User: The target is the ChsH2 C-terminal OB-fold domain-containing protein from Actinomycetota.

Target sequence: MSGTSSHSLKNGVFVAPLEVAFPYKRTVGTLLSRFFTSLQKCHLEGTRGSDGRVYFPPAEFDPLTGAQLDEWVTLPDTGTVTTWAWQAIPEDGQPLAHPFAWALITLDGADVPILHAVDALRSDRIATGTRVKVRWAQERIGGITDIACFDLLGGA

Starting binder: REYYVRLKFPDGKSPKDRAANLKTAGRELSKNYKNNDDEDQEAYIEIQYEIVSKLESEAEEEQ

A model of the two together, with the target as the first chain:
């Protein structure tokens, strides 16, 4: 188990809890300030790491080397669903109040996915490979809710 | 502010378990989605990275 990964083995029964504890302290926030300002303007920006990968949301530090990243990349507001699950009964605080799909979505030009809601109407309208685009909040505040959800691009 | 994410995932090797893991991750991420506090928005981005990285590695192991 510990020598391969932190998830379960098929022949054994165990629970592999994920505990992530981050002491949150920021003394410099110019990267996130830029990112949130761009969202308010309906623009998506990521950062490029030393390996050429484009991170969205933007990473301040290279995940591989720890070096501060300073190359910004403008991304289209379209992407592709890679993995999804149907949320038939939405819960308080979730992006949509009617049924939707939680999805891993890779924006065109990004090399890592994000997790967000896709307003697919019915569960048979979404699959791996489904094309989506950002639905922007009508009243934007310069924050993460400026991306309200994703719509199916197929009507285009 | 310190954030602790405690998720109990099944092994993630079946499509049903991976779907359940994704919904559990969405629930955890949503705790910070609609907050307007700068610290909570920054925490959302960090939690987004950690959760997505875990989910992605489980999906890759199926291949």
């Amino acid at each position: 188990m510990s020598g391969t990964s932190s998830h379960s083995l098929k022949n054994g029964v165990f629970v592999a809890p994920l505990e992530v504890a981050f002491p949150y302290k920021r003394t410099v926030g110019t990267l996130l300030s830029r990112f949130f300002t761009s969202l308010q303007k309906c623009h998506l920006e990521g950062t490029r790491g030393s390996d050429g990968r484009v991170y969205f949301p933007p990473a301040e530090f290279d995940p591989l080397t720890g070096a501060q990243l300073d190359e910004w990349v403008t991304l289209p507001d379209t992407g592709t669903v890679t993995t999804w699950a149907w949320q038939a009964i939405p819960e308080d605080g979730q992006p949509l109040a009617h049924p939707f799909a939680w999805a891993l979505i890779t924006l065109d030009g990004a090399d890592v996915p994000i997790l967000h809601a896709v307003d697919a109407l019915r569960s048979d309208r979404i699959a791996t490979g489904t094309r989506v685009k950002v639905r922007w909040a009508q009243e934007r505040i310069g924050g993460i809710t400026d991306i309200a959800c994703f719509d199916l691009l197929g009507g285009a | 502010r310190e954030y602790y994410v405690r998720l109990k995932f099944p092994d993630g090797k079946s499509p049903k378990d991976r779907a359940a893991n994704l919904k559990t991750a969405g629930r955890e991420l949503s705790k910070n989605y609609k907050n307007n506090d700068d610290e909570d928005q920054e925490a959302y981005i960090e939690i987004q990275y950690e959760i997505v990285s875990k989910l992605e590695s489980e999906a890759e192991e199926e291949q």

All structures and binding effects discussed here are computed predictions rather than measurements.

Is binding to the target preserved in the binder's Y3->I/I45->M variant?

Expert: Yes, predicted binding is essentially preserved. On the binder's second helix, M45 keeps the contacts of I45 with target F35 and P57 and also reaches L32, F36 and I144. On its strand, I3 rests against target F22, which Y3 only grazes. Binder Y49 and V52 lose some packing, possibly offsetting these gains. The starting design remains the baseline.

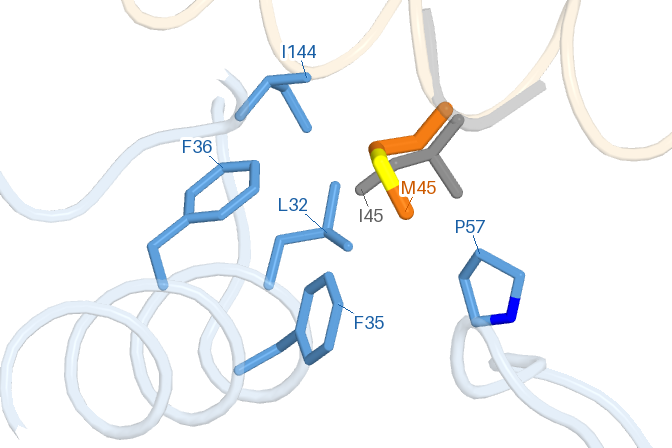
I45->M beside target L32, F35, F36, P57 and I144, with the old side chain gray, the new one orange and target residues blue. Throughout, dashed lines are the polar contacts of just the one model drawn; the text follows the consensus of the predictions, so the two can differ.

User: Briefly: K23->E/K54->Q and binding?

Expert: No appreciable predicted effect. Position 23, on the binder's first helix, loosens its contact with target A85 and Q87, and position 54 leaves target L18. The binder strand also loses backbone hydrogen bonds, so these contacts seem dispensable in this design.

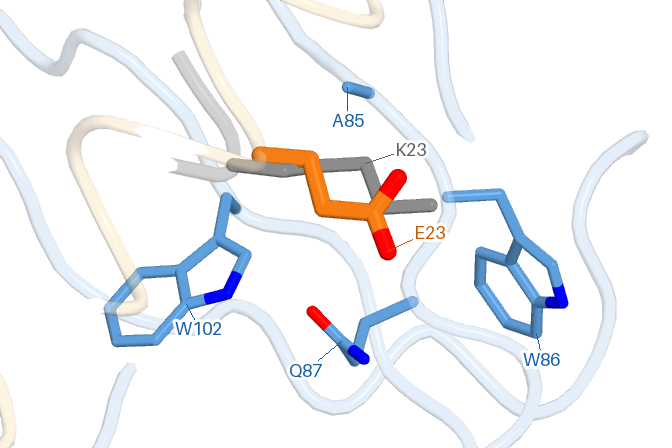
K23->E near target A85, W86, Q87 and W102.

User: Quick question: does D11->E/E42->R make the binder bind better?

Expert: No, modelled binding stays about the same. Binder E42 forms a salt bridge with target R26 and a hydrogen bond with Y24. R42 gives up both and lies against target V20, F22 and L32 in a shifted pose, where new packing may compensate. Binder E11 makes no lasting contact.

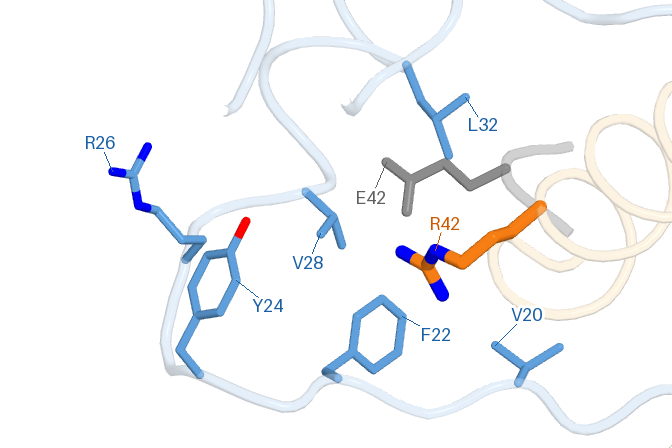
E42->R with target V20, F22, Y24, R26 and L32.

User: Where does the P10->Y variant stand relative to the baseline?

Expert: Ahead in predicted binding, so it becomes the baseline. Neither proline nor tyrosine at this binder loop position touches the target consistently, and the strand loses backbone hydrogen bonds to target L18, V20 and Y24. The contacts do not explain the gain, though removing proline may free the loop's backbone.

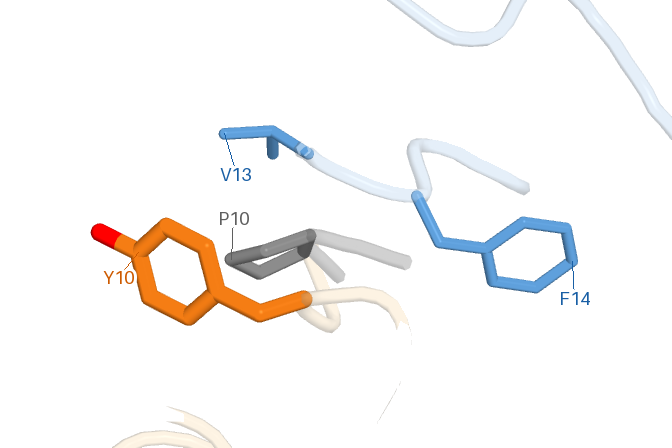
P10->Y near target V13 and F14.

User: How would you characterise the impact of R1->G/E58->L on the bound state?

Expert: It is predicted to be stabilised, and both substitutions join Y10 in the baseline. Neither old residue has a steady partner, while G1 brushes target K25 and R26, and L58 brushes target L18. Less positive charge near basic residues could help, as could a nonpolar neighbour for leucine, but the effects cannot be separated.

In this baseline, the strand pairing is offset by two residues from the start: binder Y3, V5, L7 and F9 form backbone hydrogen bonds with target Y24, F22, V20 and L18, respectively.

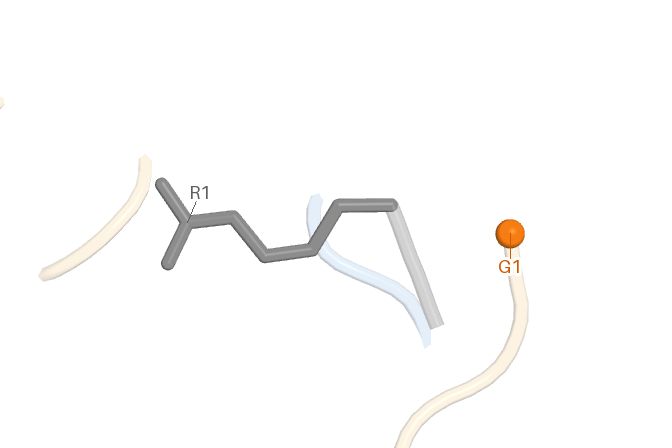
R1->G, with the old binder laid onto the new pose and no target residue close enough to draw.

User: Does I47->L disrupt the binder's association with the target?

Expert: No, computed association is essentially unaffected, and the baseline stands. I47, on the binder's second helix, sits against target Y24, whereas leucine only skims it. Binder Y49 gains contact with target P57 as binder Q48 loses it, suggesting an even exchange.

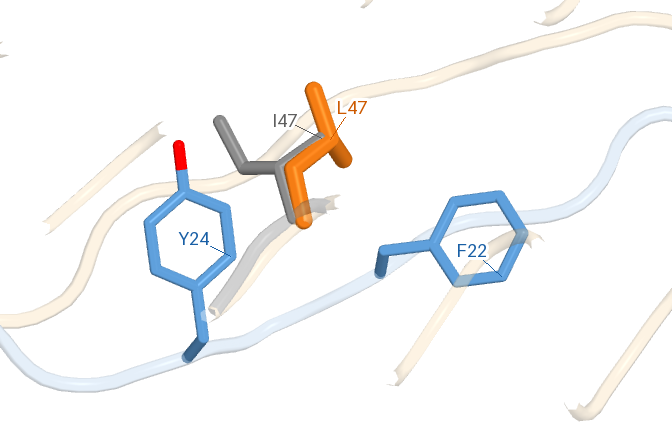
I47->L beside target F22 and Y24.

User: Is binding preserved in the F9->K/Y44->W variant?

Expert: No, predicted binding is reduced, so neither is kept. Binder F9 covers target V20 and pairs with the L18 backbone, while K9 does neither. Binder W44 retains target I144 and adds P57, but the pose shifts and binder Y33 loses target H116. Either charge on the strand or bulk on the helix could be responsible.

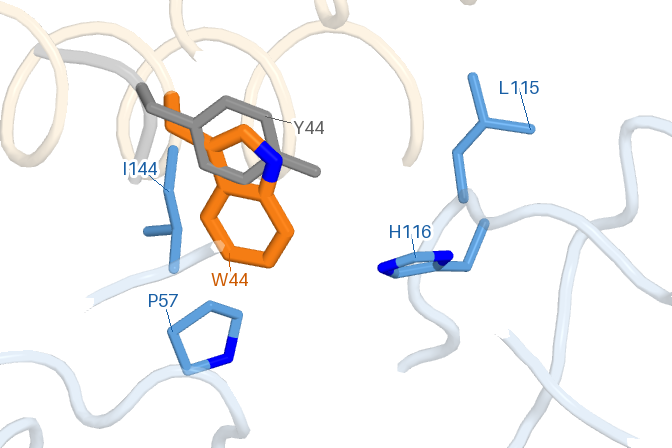
Y44->W with target P57, L115, H116 and I144.

User: Briefly: A25->S and binding?

Expert: No real effect is predicted. Alanine and serine on the binder's first helix both lie at the fringe of target L115, which may leave room for a hydroxyl. Parts of the original strand pairing return, while some helix packing disappears.

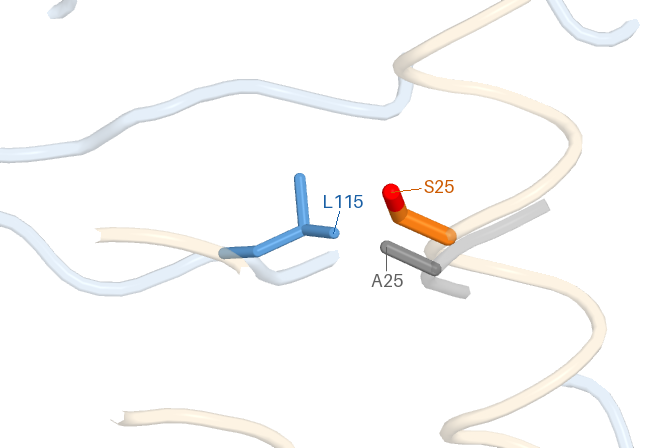
A25->S beside target L115.

User: Does R6->E/E50->M make the binder bind better?

Expert: No, expected binding stays about the same. On the binder strand, R6 only skirts target E19, V20 and A21, whereas E6 meets P17. On the second helix, position 50 trades target F22 for L18. Both seem to change partners without net benefit.

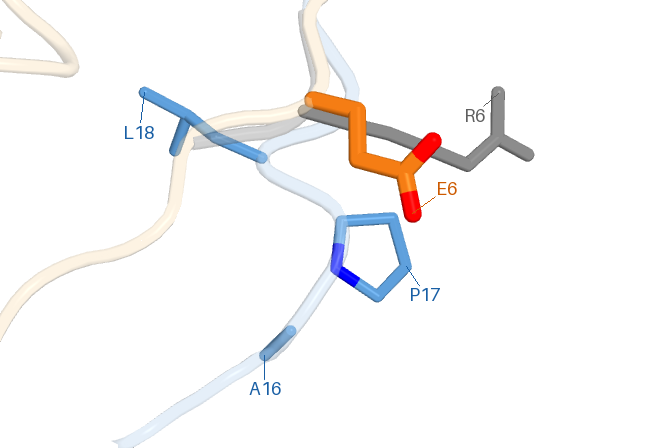
R6->E near target A16, P17 and L18, with the old binder laid onto the new pose.

User: Where does R27->H/N36->W stand against the baseline?

Expert: Far behind in predicted binding. The salt bridge from binder R27 to target E91 becomes a hydrogen bond from H27. In the binder loop, W36 loses the faint contact of N36 with target I141, and nearby binder Y33 loses target H116, I144 and A148. Weaker charge pairing or a disturbed loop could each contribute.

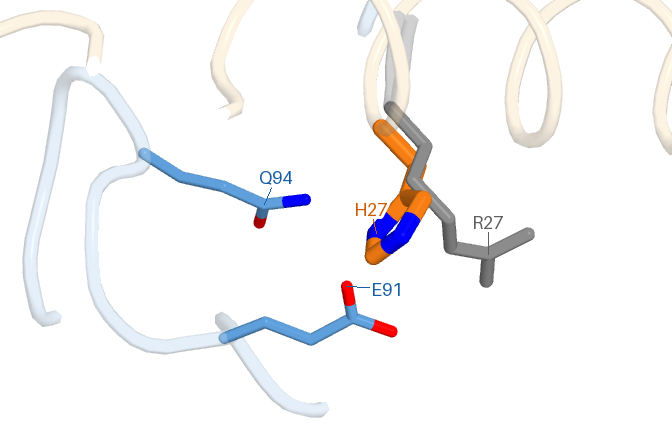
R27->H with target E91 and Q94.

User: How does K8->T/L58->K affect the bound state?

Expert: It is strongly destabilised in the prediction. Binder K8 and L58 lightly touch the region around target L18, whereas T8 and K58 settle against target V13 and F14, respectively. Binder Y33 also loses target H116 and its hydrogen bonds to I147 and A148. This suggests a wider rearrangement, attributable to neither substitution alone.

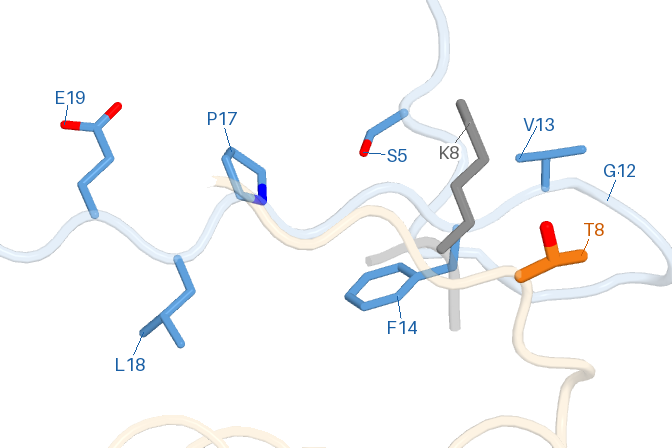
K8->T near target V13, F14, P17, L18 and E19.

User: Does Y33->F/I47->L disrupt association?

Expert: No, modelled association is about the same. Lacking the hydroxyl, binder F33 cannot hydrogen-bond to the backbone of target I147 and A148, but its ring still nestles among P95, H116, I144 and T145. Binder L47, already tolerated alone, leaves target Y24. Ring packing thus appears to matter more than the hydroxyl, although new hydrogen bonds from binder Y49 may compensate.

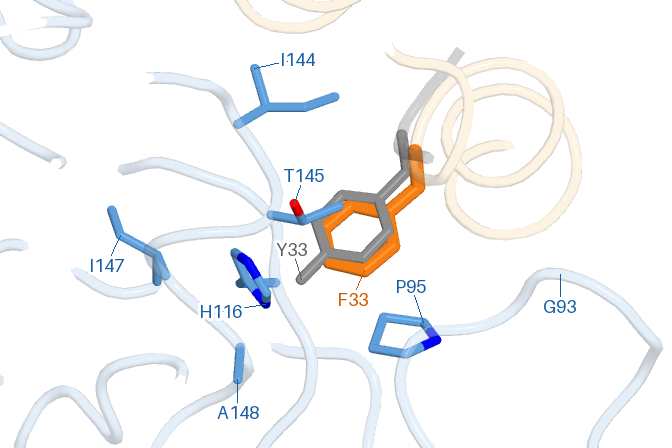
Y33->F among target P95, H116, I144, T145, I147 and A148.

User: Is binding preserved in the V52->Y variant?

Expert: No, it is predicted to fall sharply. V52, on the binder's second helix, fits against target L104, P113 and I114, while tyrosine keeps only P113. Neighbouring binder Q48 and E56 lose packing too. This nonpolar site probably suits a compact side chain and lacks room for a large ring with a polar tip.

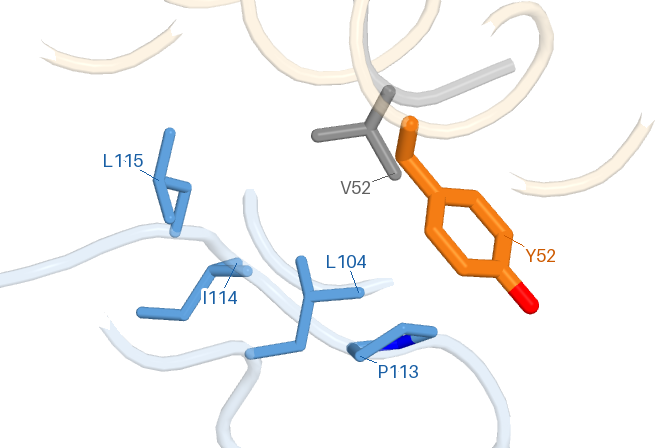
V52->Y with target L104, P113, I114 and L115.

User: Briefly: Y3->M/E39->D and binding?

Expert: Essentially no computed effect. Binder M3 loses the tyrosine's packing against target Y24 and R26, along with the backbone bond to Y24. Binder D39 picks up target Y24, whereas E39 only grazes R26, so the helix may make up for the looser strand end.

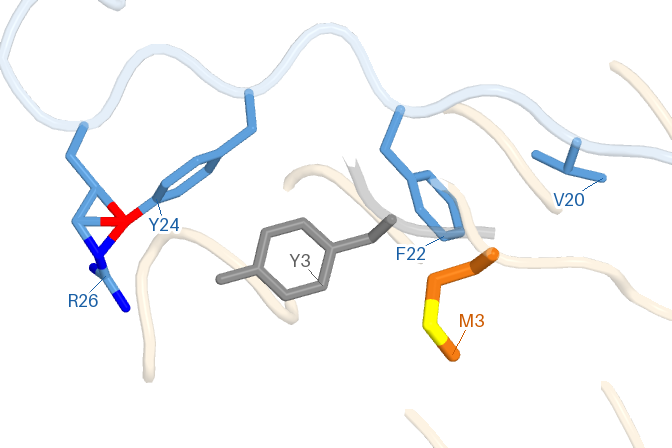
Y3->M near target V20, F22, Y24 and R26.

User: Quick question: does F9->H improve binding?

Expert: No, it is predicted to bind far worse. Binder H9 loses both the packing against target V20 and the backbone bond to L18, and both binder helices shed contacts. Histidine is aromatic but more polar, so hydrophobicity seems important here. That also fits the decline with F9->K/Y44->W, and this time position 9 is isolated.

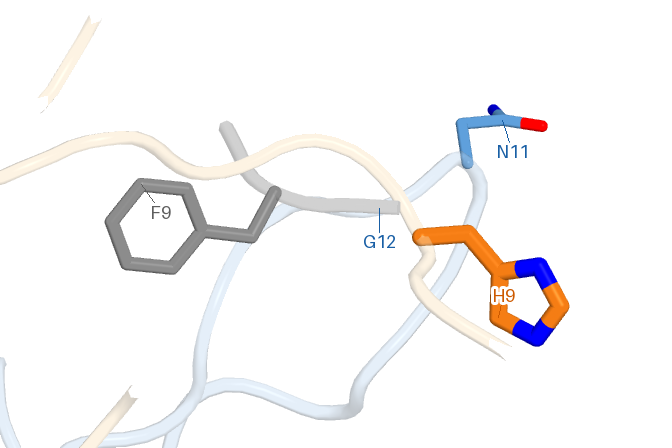
F9->H near target N11 and G12, with the old binder laid onto the new pose.

User: Where does E2->Y/A19->S stand relative to the baseline?

Expert: Level with it in predicted binding. Binder Y2 keeps the contact with target P23 and adds K25, while S19 on the first helix touches target A85 less than alanine does. The changes may be minor or may cancel.

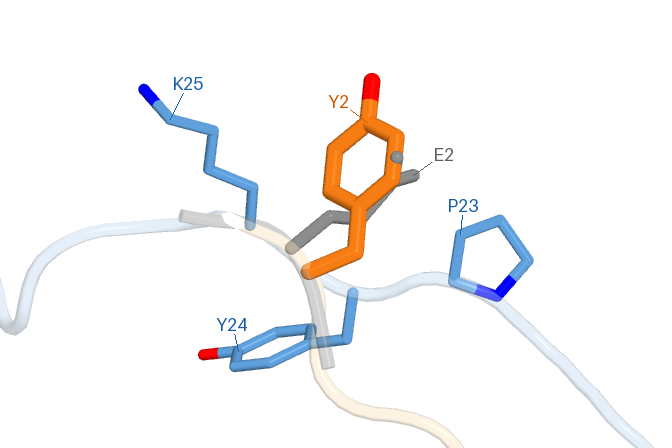
E2->Y beside target P23, Y24 and K25.

User: How would you characterise the impact of S30->D/E56->Y on the bound state?

Expert: The modelled bound state is destabilised. Binder D30 keeps target Q94 and adds G93, and Y56 meets target P113 just as E56 does, so the contacts offer no clear explanation. A carboxylate near target E91 and D92 might be unfavourable, but the tyrosine could also be responsible.

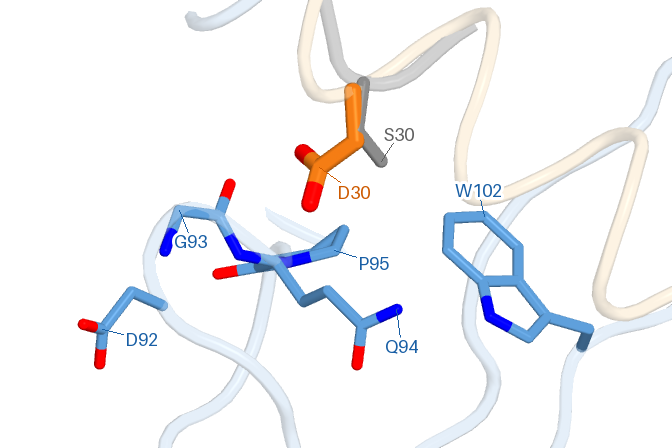
S30->D with target D92, G93, Q94, P95 and W102.

User: Does Y4->H/L7->V disrupt association?

Expert: No, predicted association is about unchanged. Binder position 4 exchanges packing against target F22 and P23 for a hydrogen bond to E19. Position 7 swaps its backbone bond with target V20 for packing against L18. The strand seems able to settle in alternative arrangements.

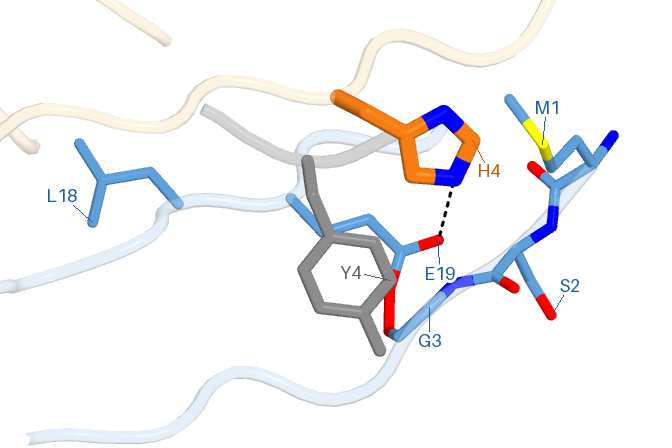
Y4->H near target L18 and E19, with the old binder laid onto the new pose.

User: Which design comes out best, and what does this target want from a binder?

Expert: The best carries R1->G/P10->Y/E58->L and is predicted to bind far better than the start, with a confidently modelled interface.

Final binder: GEYYVRLKFYDGKSPKDRAANLKTAGRELSKNYKNNDDEDQEAYIEIQYEIVSKLESLAEEEQ

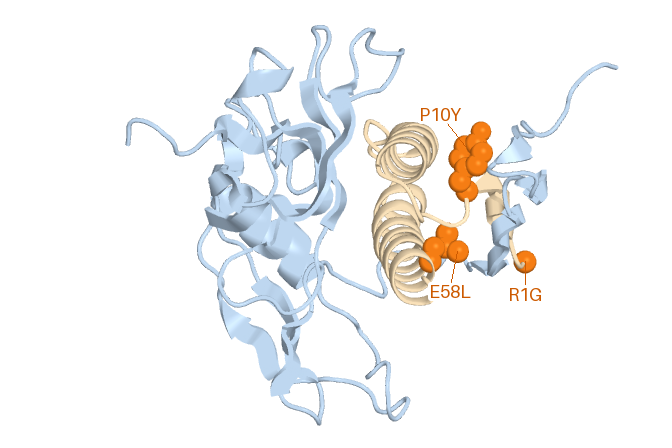
The final complex, with the target pale blue, the binder pale orange and side chains that differ from the start as orange spheres.

The predictions favour a binder strand paired along target L18 to Y24, with hydrophobic F9 against target V20. They prefer tyrosine to proline at binder position 10, which meets target P17 in the final design, and favour G1 and L58 as a pair.

Beyond the strand, they favour compact, nonpolar V52 against target L104, P113 and I114, and an aromatic ring at binder position 33 against target P95 and H116. Several variants with weaker predicted binding lose that H116 contact. Binder I45 covers the hydrophobic patch around target F35, where methionine also appears acceptable. Binder L22, Q41 and Q48 supply further contacts, though no variant tests them.

The predictions argue most directly against a polar residue at binder position 9 or a bulky one at 52. They also disfavour R27->H/N36->W, K8->T/L58->K and S30->D/E56->Y as pairs. Extra contacts near the binder's N-terminus bring no evident benefit, so the priority is to preserve the nonpolar packing at binder positions 9, 33 and 52.